Mutating a minibinder against a DUF6378 protein

The target was a DUF6378 domain-containing protein from Pseudomonadota, possibly a single domain of it. Its binding site combined a largely hydrophobic helical surface with a polar loop. The structures and outcomes here are all in silico predictions, drawn from a model's assessment of the interface rather than from measurement.

Target sequence: MDLPIRPRRCNKHLPRIRLAAHTSRSDAQLRQSAPDILRQAAQTIDDRAAERDQEQERSMGRAVAAFNALTGHQMSERDGWLFMATLKIARATNTPTGNPDDYIDLAAYGALAGESVA

Starting binder, 68 residues in three helices: NFTLKEQKEFLKQWAKVDGYPKEFGDNMSAYLEIDNKKEKSKADKKELKKLAKKIQKIYKKHQKELAQ

A model of the two together, with the target as the first chain:
Amino acid sequence: MDLPIRPRRCNKHLPRIRLAAHTSRSDAQLRQSAPDILRQAAQTIDDRAAERDQEQERSMGRAVAAFNALTGHQMSERDGWLFMATLKIARATNTPTGNPDDYIDLAAYGALAGESVA
Amino acid sequence: NFTLKEQKEFLKQWAKVDGYPKEFGDNMSAYLEIDNKKEKSKADKKELKKLAKKIQKIYKKHQKELAQ
């Protein structure tokens, strides 16, 4: 428990400078907090295009199964979800201002990949 | 989201990365569109068979080229 604690860490920070940076970060955090992103990812997963779209099943498992059946490949549903995640990472790194939808989708794809192997 | 659109995008981009011609991704997209229907007409089933032959032919040709 003996961490090298800097005794006047609060005293070393100029309040006006830290307050301005704090306010900006606090506003962004409250608007796009990590729990909010996770909640939206869960909502995206729960957003059932399938609930009212009766003509089609829309799972990665179905797409992968069709591909494997036609080609003899052995791709997994996890592979499909993880590939989609890499596409979102690539898009996010090419968008300097950031789009929270990319991170919401990334989180959802990761969760779907994990579910597929549970 | 995780709709048919995403299934198509996955196969389109995956095929592109592995160097398949655009026709492969297009045929897979059309196949998935019909395959995802709950009720398939006689015409739908015929089109699936036609698309399957096209997809398999392109796949075999590409695999042969990769082996060379």

The binder's first helix lay against target residues including M60, F67, M75, F83 and M84. Its second ran past target A63, A66 and L70 toward the loop around Q54, and its third reached target T71 and H73. Each design mutated the parent, meaning the best binder so far, and was compared with it.

1. K38L+A52P was predicted to be harmful. Binder K38, in a loop, had rested against target Q54, while A52 in helix 3 only grazed target L70. The mutant could not be placed reliably on the target. Leucine removes a charge beside a polar loop and proline tends to break helices, so either could have been responsible.

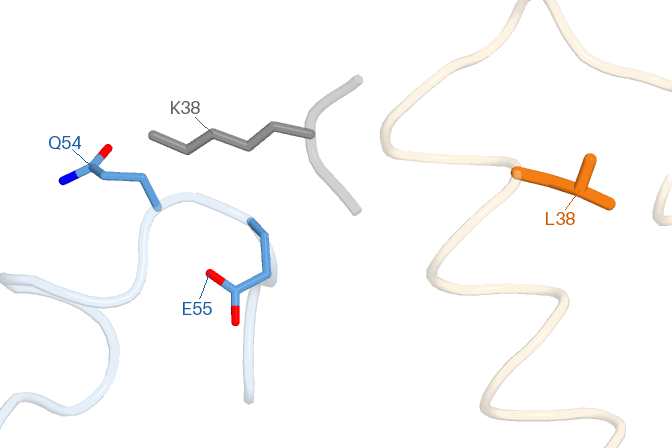
K38L laid onto the parent's pose near target Q54 and E55, with the old side chain gray, the new one orange and target residues blue. In every panel, a dashed line is a polar contact in that particular model; only those that persist from model to model count as bonds in the text.

2. The calculation disfavored Q7L+V17I, both in helix 1. Binder Q7 had contacted target R58, S59 and A63 and hydrogen-bonded to the S59 backbone, while V17 just brushed target F83. No dependable binding mode emerged. A leucine side chain cannot make that hydrogen bond, a plausible cost, although V17I was not tested separately.

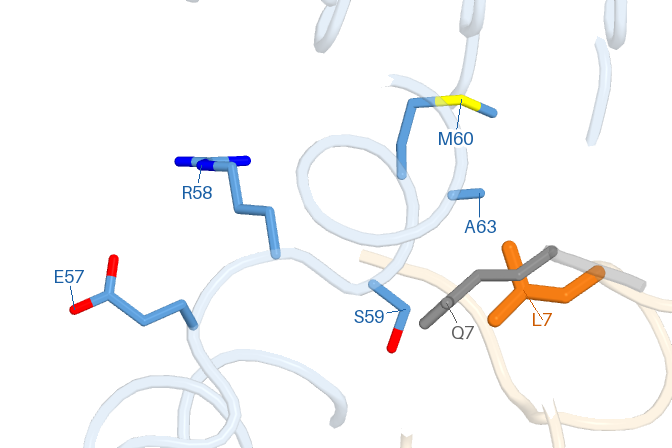
Q7L beside target R58, S59 and A63.

3. With Q13Y+D35A, the modelled interface deteriorated. Q13 in helix 1 had lain against target F83 and L87, and D35 in helix 2 had held target R62 through a salt bridge and a backbone hydrogen bond. The mutant's placement was again uncertain. Alanine gives up the charge pairing, and tyrosine may have been too bulky.

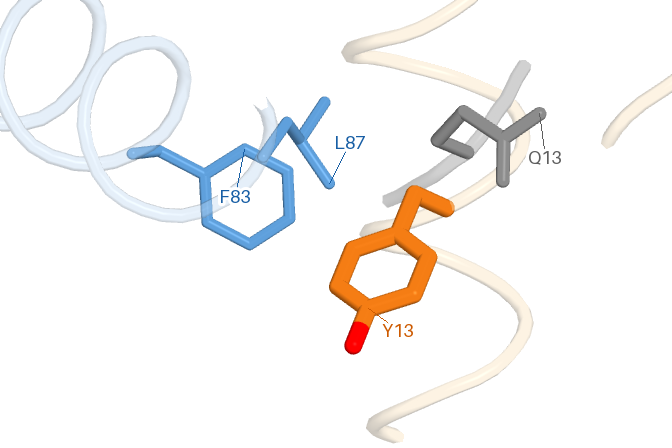
Q13Y beside target F83 and L87.

4. E33D was predicted to be harmless but brought no gain, so the parent stayed. Neither acid made a lasting target contact from this helix 2 position, which fits a neutral result for shortening the side chain while keeping its charge. Binder L4 and Q7 lost contact with target R58 at no apparent cost.

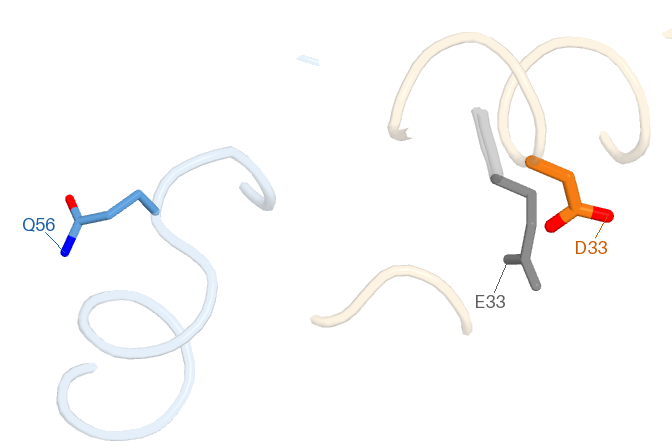
E33D near target Q56.

5. D18N was strongly favored by the calculation and became the parent. Neither aspartate nor asparagine at this helix 1 position touched the target consistently, and elsewhere binder F2 lost contact with target Y109. The contacts did not explain the gain. Removing a negative charge may have suited the binder's own fold or its overall electrostatics.

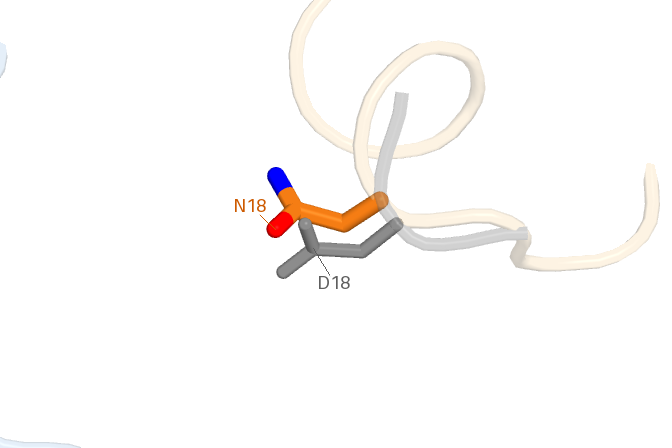
D18N, with no target residue close enough to be drawn.

6. W14F was predicted to be harmful. In helix 1, the tryptophan had spanned target F67, H73, M75 and F83. Phenylalanine kept the hydrophobic partners but fell short of H73, and binder L11 lost target F67. New contacts from binder F2 and Y31 did not compensate, suggesting that the larger indole ring filled this surface better.

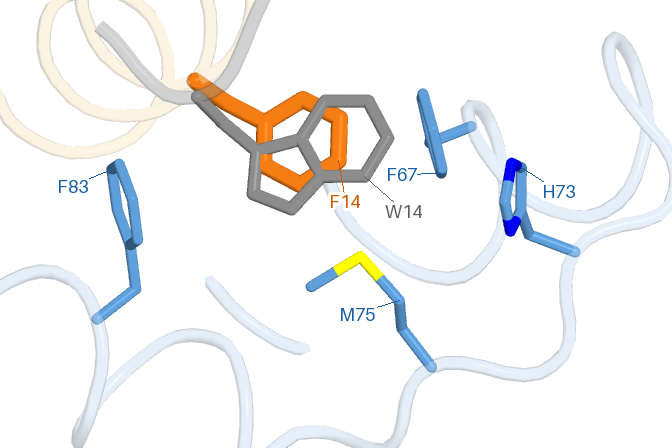
W14F among target F67, H73, M75 and F83.

7. The modelled interface improved with N1D+T3Y, and both mutations were carried forward. In the binder's N-terminal loop, position 1 went from skimming target E51 and E55 to skimming R58, while position 3 moved from target S59 to R48. Binder F2, Y31 and N36 also gained contacts. Aspartate could suit a nearby arginine, and tyrosine can lie along one, but neither effect was isolated.

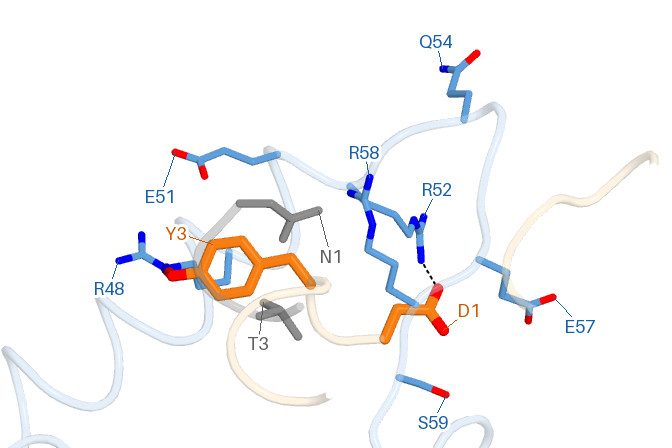
T3Y and N1D near target R48, E51, R58 and S59.

8. W14I+N36E was disfavored. Isoleucine still reached target F67, M75 and F83, as tryptophan did in this parent, though with a smaller side chain. At the end of helix 2, N36 had touched target E57 and R58 and made a backbone-to-backbone hydrogen bond with E57. Glutamate kept only R58, perhaps repelled by E57. Binder Q56 and Y59 also lost their hydrogen bonds, so the cost may have been spread widely.

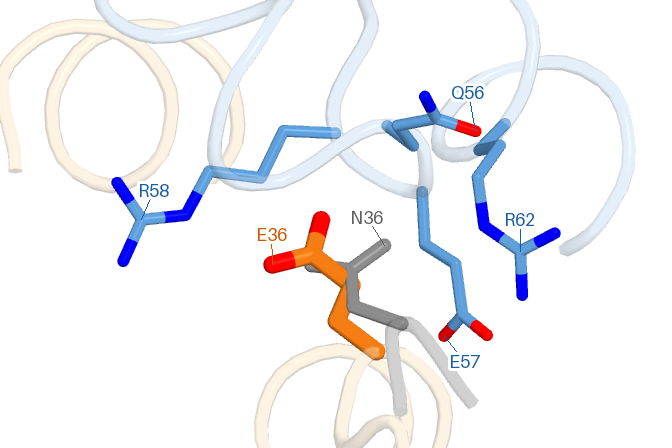
N36E beside target Q56, E57, R58 and R62.

9. F10I+F24N was predicted to be very harmful. F10 in helix 1 had nestled among target M60, V64, M75, G80, F83 and M84, and F24 in helix 2 had leaned on target F67. The model found no convincing arrangement for the mutant. Losing both aromatic rings, one to a polar amide, probably removed too much hydrophobic packing.

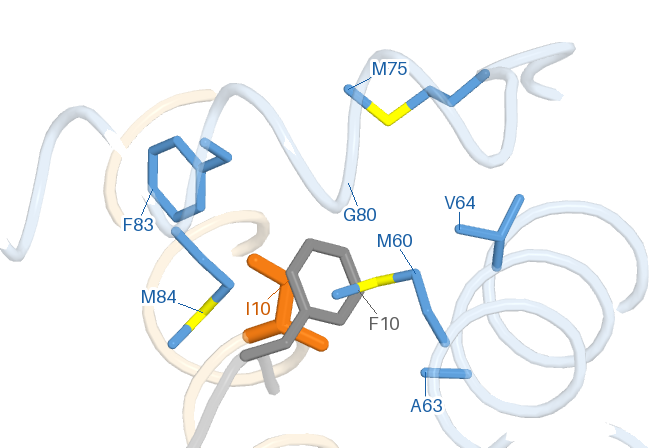
F10I among target M60, V64, M75, G80, F83 and M84.

10. The calculation also disfavored F10L+K38R. Leucine remained in the pocket but no longer reached target V64 or M75. Binder K38 had run along target Q54, E55 and Q56, pairing its backbone with that of E55. Arginine instead hydrogen-bonded to the Q54 backbone and sat close to the like charge of target R58. Poorer filling and repulsion could both have contributed.

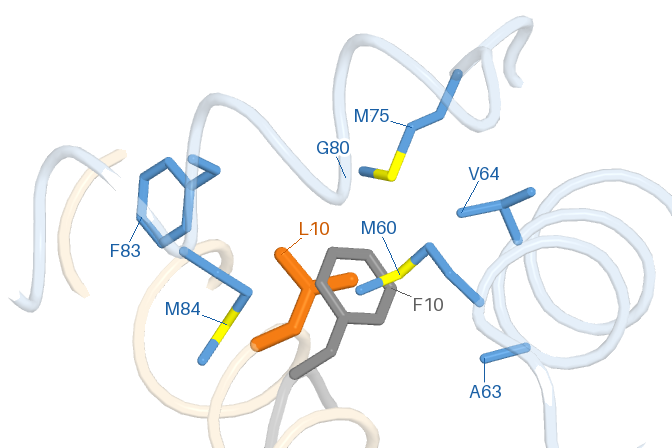
F10L among target M60, V64, M75, F83 and M84.

11. With F10E+F24L, the modelled interface deteriorated. The binder shifted, and E10 lay against target F83, M84 and L87, away from M60, V64 and M75. L24 lost the contact with target F67. A carboxylate is costly to bury among nonpolar residues, which may explain the shift, and a new salt bridge from binder E6 to target K88 did not offset the losses.

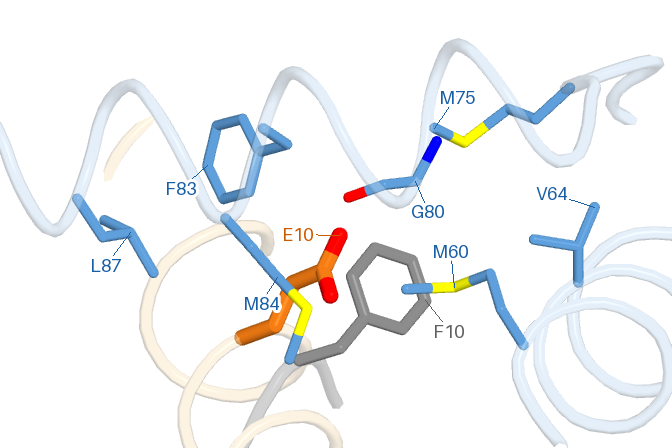
F10E near target M60, M75, F83, M84 and L87.

12. L32Q was predicted to be harmful. The helix 2 leucine had packed against target R62 and A63, whereas glutamine made only glancing contact with those residues and A66. As a lone mutation, it suggested that the small target alanine and the arginine's aliphatic stem were better covered by a nonpolar side chain.

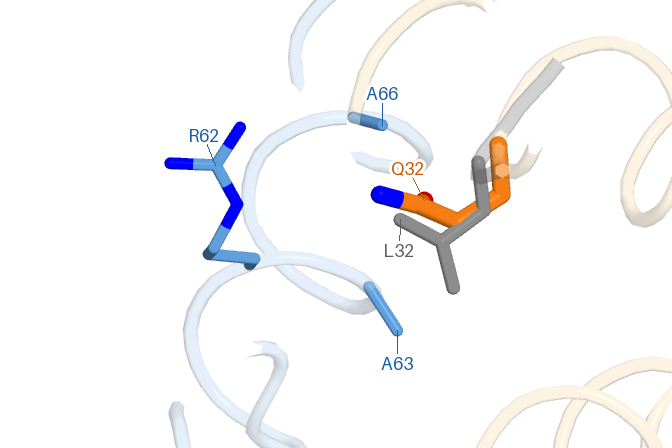
L32Q beside target R62, A63 and A66.

13. F10L on its own was disfavored. Leucine retained target M60, G80 and F83 but lost V64, M75 and M84, and a new salt bridge between binder E6 and target R48 did not rescue it. Hydrophobicity alone was apparently insufficient here: the pocket seemed to need the reach of the phenyl ring.

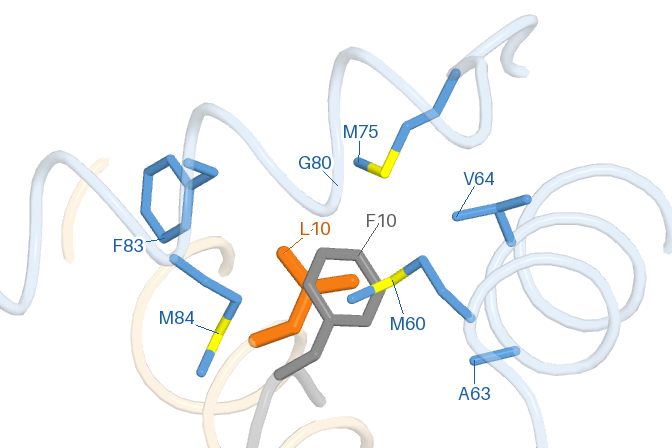
F10L in the pocket lined by target M60, V64, M75, G80, F83 and M84.

14. The modelled interface deteriorated sharply with V17T+Y31L. V17 in helix 1 had packed against target F83 in this parent, but the more polar threonine hardly met it. In helix 2, Y31 had covered target A66 and L70, and leucine kept only L70. Both mutations thinned the nonpolar contact, though their shares of the large drop were unknown.

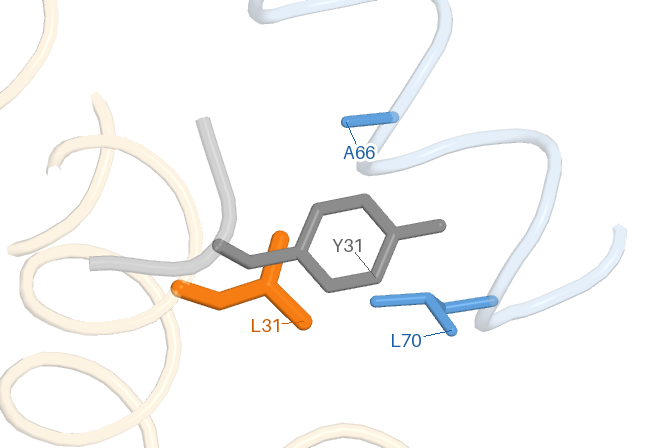
Y31L beside target A66 and L70.

15. F2A+Y59L was strongly disfavored. Near the N terminus, F2 had contacted target R48 and L112, while alanine held nothing steadily. In helix 3, Y59 had touched target T71 and H73 and hydrogen-bonded to H73, whereas leucine retained only T71. The binder shifted, and its F24 lost target F67. The two aromatics may have steadied separate edges of the interface.

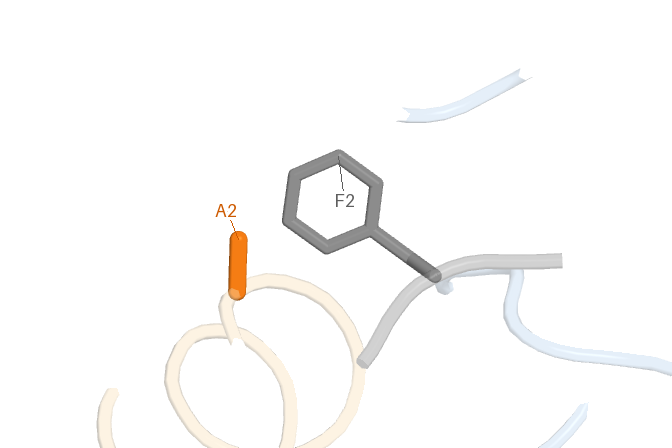
F2A, with the old binder laid onto the new pose and no target residue close enough to be drawn.

16. L11F was predicted to be helpful and became the parent. The helix 1 leucine had made no steady target contact in the previous parent, while phenylalanine reached target A63 and F67. Binder E6 gained a salt bridge to target R48, although F2 and Q7 lost some contacts. The larger ring probably filled space that leucine had occupied only intermittently.

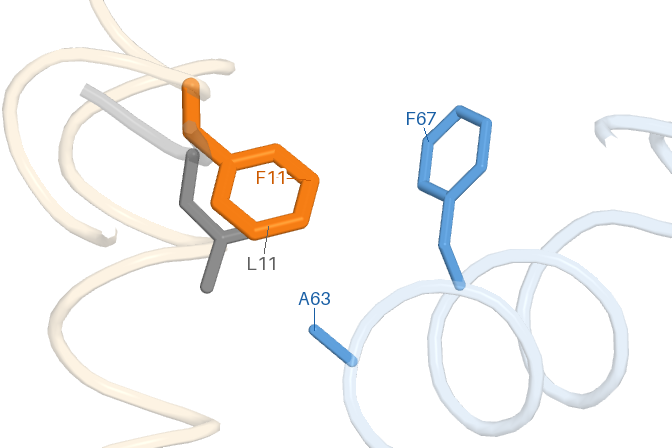
L11F beside target A63 and F67.

17. Y3T+E33S was favored by the calculation and was kept. Restoring threonine at position 3 preserved contact with target R48 and gave up E51. Unlike E33, S33 made a backbone hydrogen bond to target Q56. Binder F2 gained one to target R58, and K38 regained target Q54. A small, uncharged residue at 33 may have let the loop approach, but the credit could not be divided.

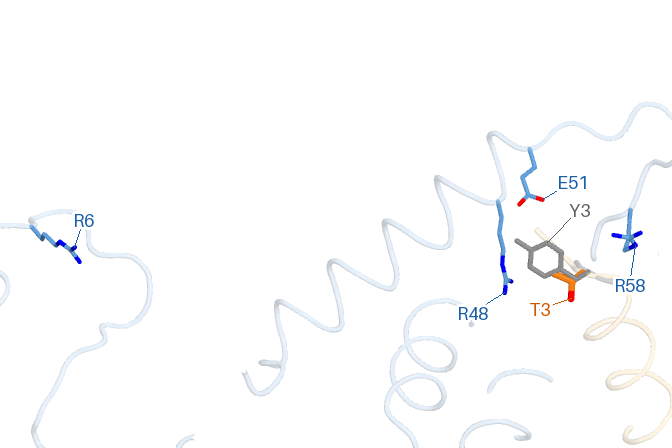
Y3T near target R48, E51 and R58.

That design was the best overall, with a confidently modelled interface and predicted binding far better than the start. Because position 3 had reverted, its net changes were N1D+L11F+D18N+E33S.

Final binder: DFTLKEQKEFFKQWAKVNGYPKEFGDNMSAYLSIDNKKEKSKADKKELKKLAKKIQKIYKKHQKELAQ

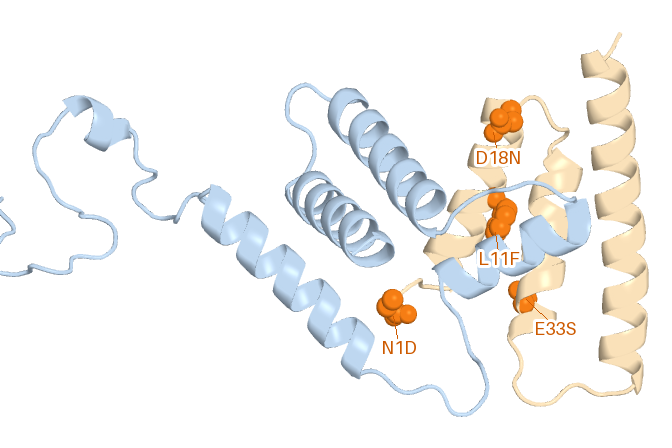
The final complex, with the target pale blue, the binder pale orange and side chains that differ from the start as orange spheres.

For this target, the predictions favored large aromatics on helix 1: F10 in the pocket of target M60, M75, F83 and M84, F11 against target A63 and F67, and W14 across target F67, H73, M75 and F83. Single mutations supported each of these, as well as nonpolar L32 over target A63 and neutral asparagine in place of aspartate at binder position 18.

Paired mutations gave less direct support for keeping aromatic F2, F24, Y31 and Y59 and nonpolar V17. Around the hydrophobic center, the favored design used polar contacts: binder E6 with target R48 and Y109, D35 with target R62, and S33, N36 and K38 along the target's Q54 to R58 loop. The predictions argued against shrinking the central aromatics or making position 32 polar and, more tentatively, against a charge at position 10, an acid at 36 or a proline in helix 3.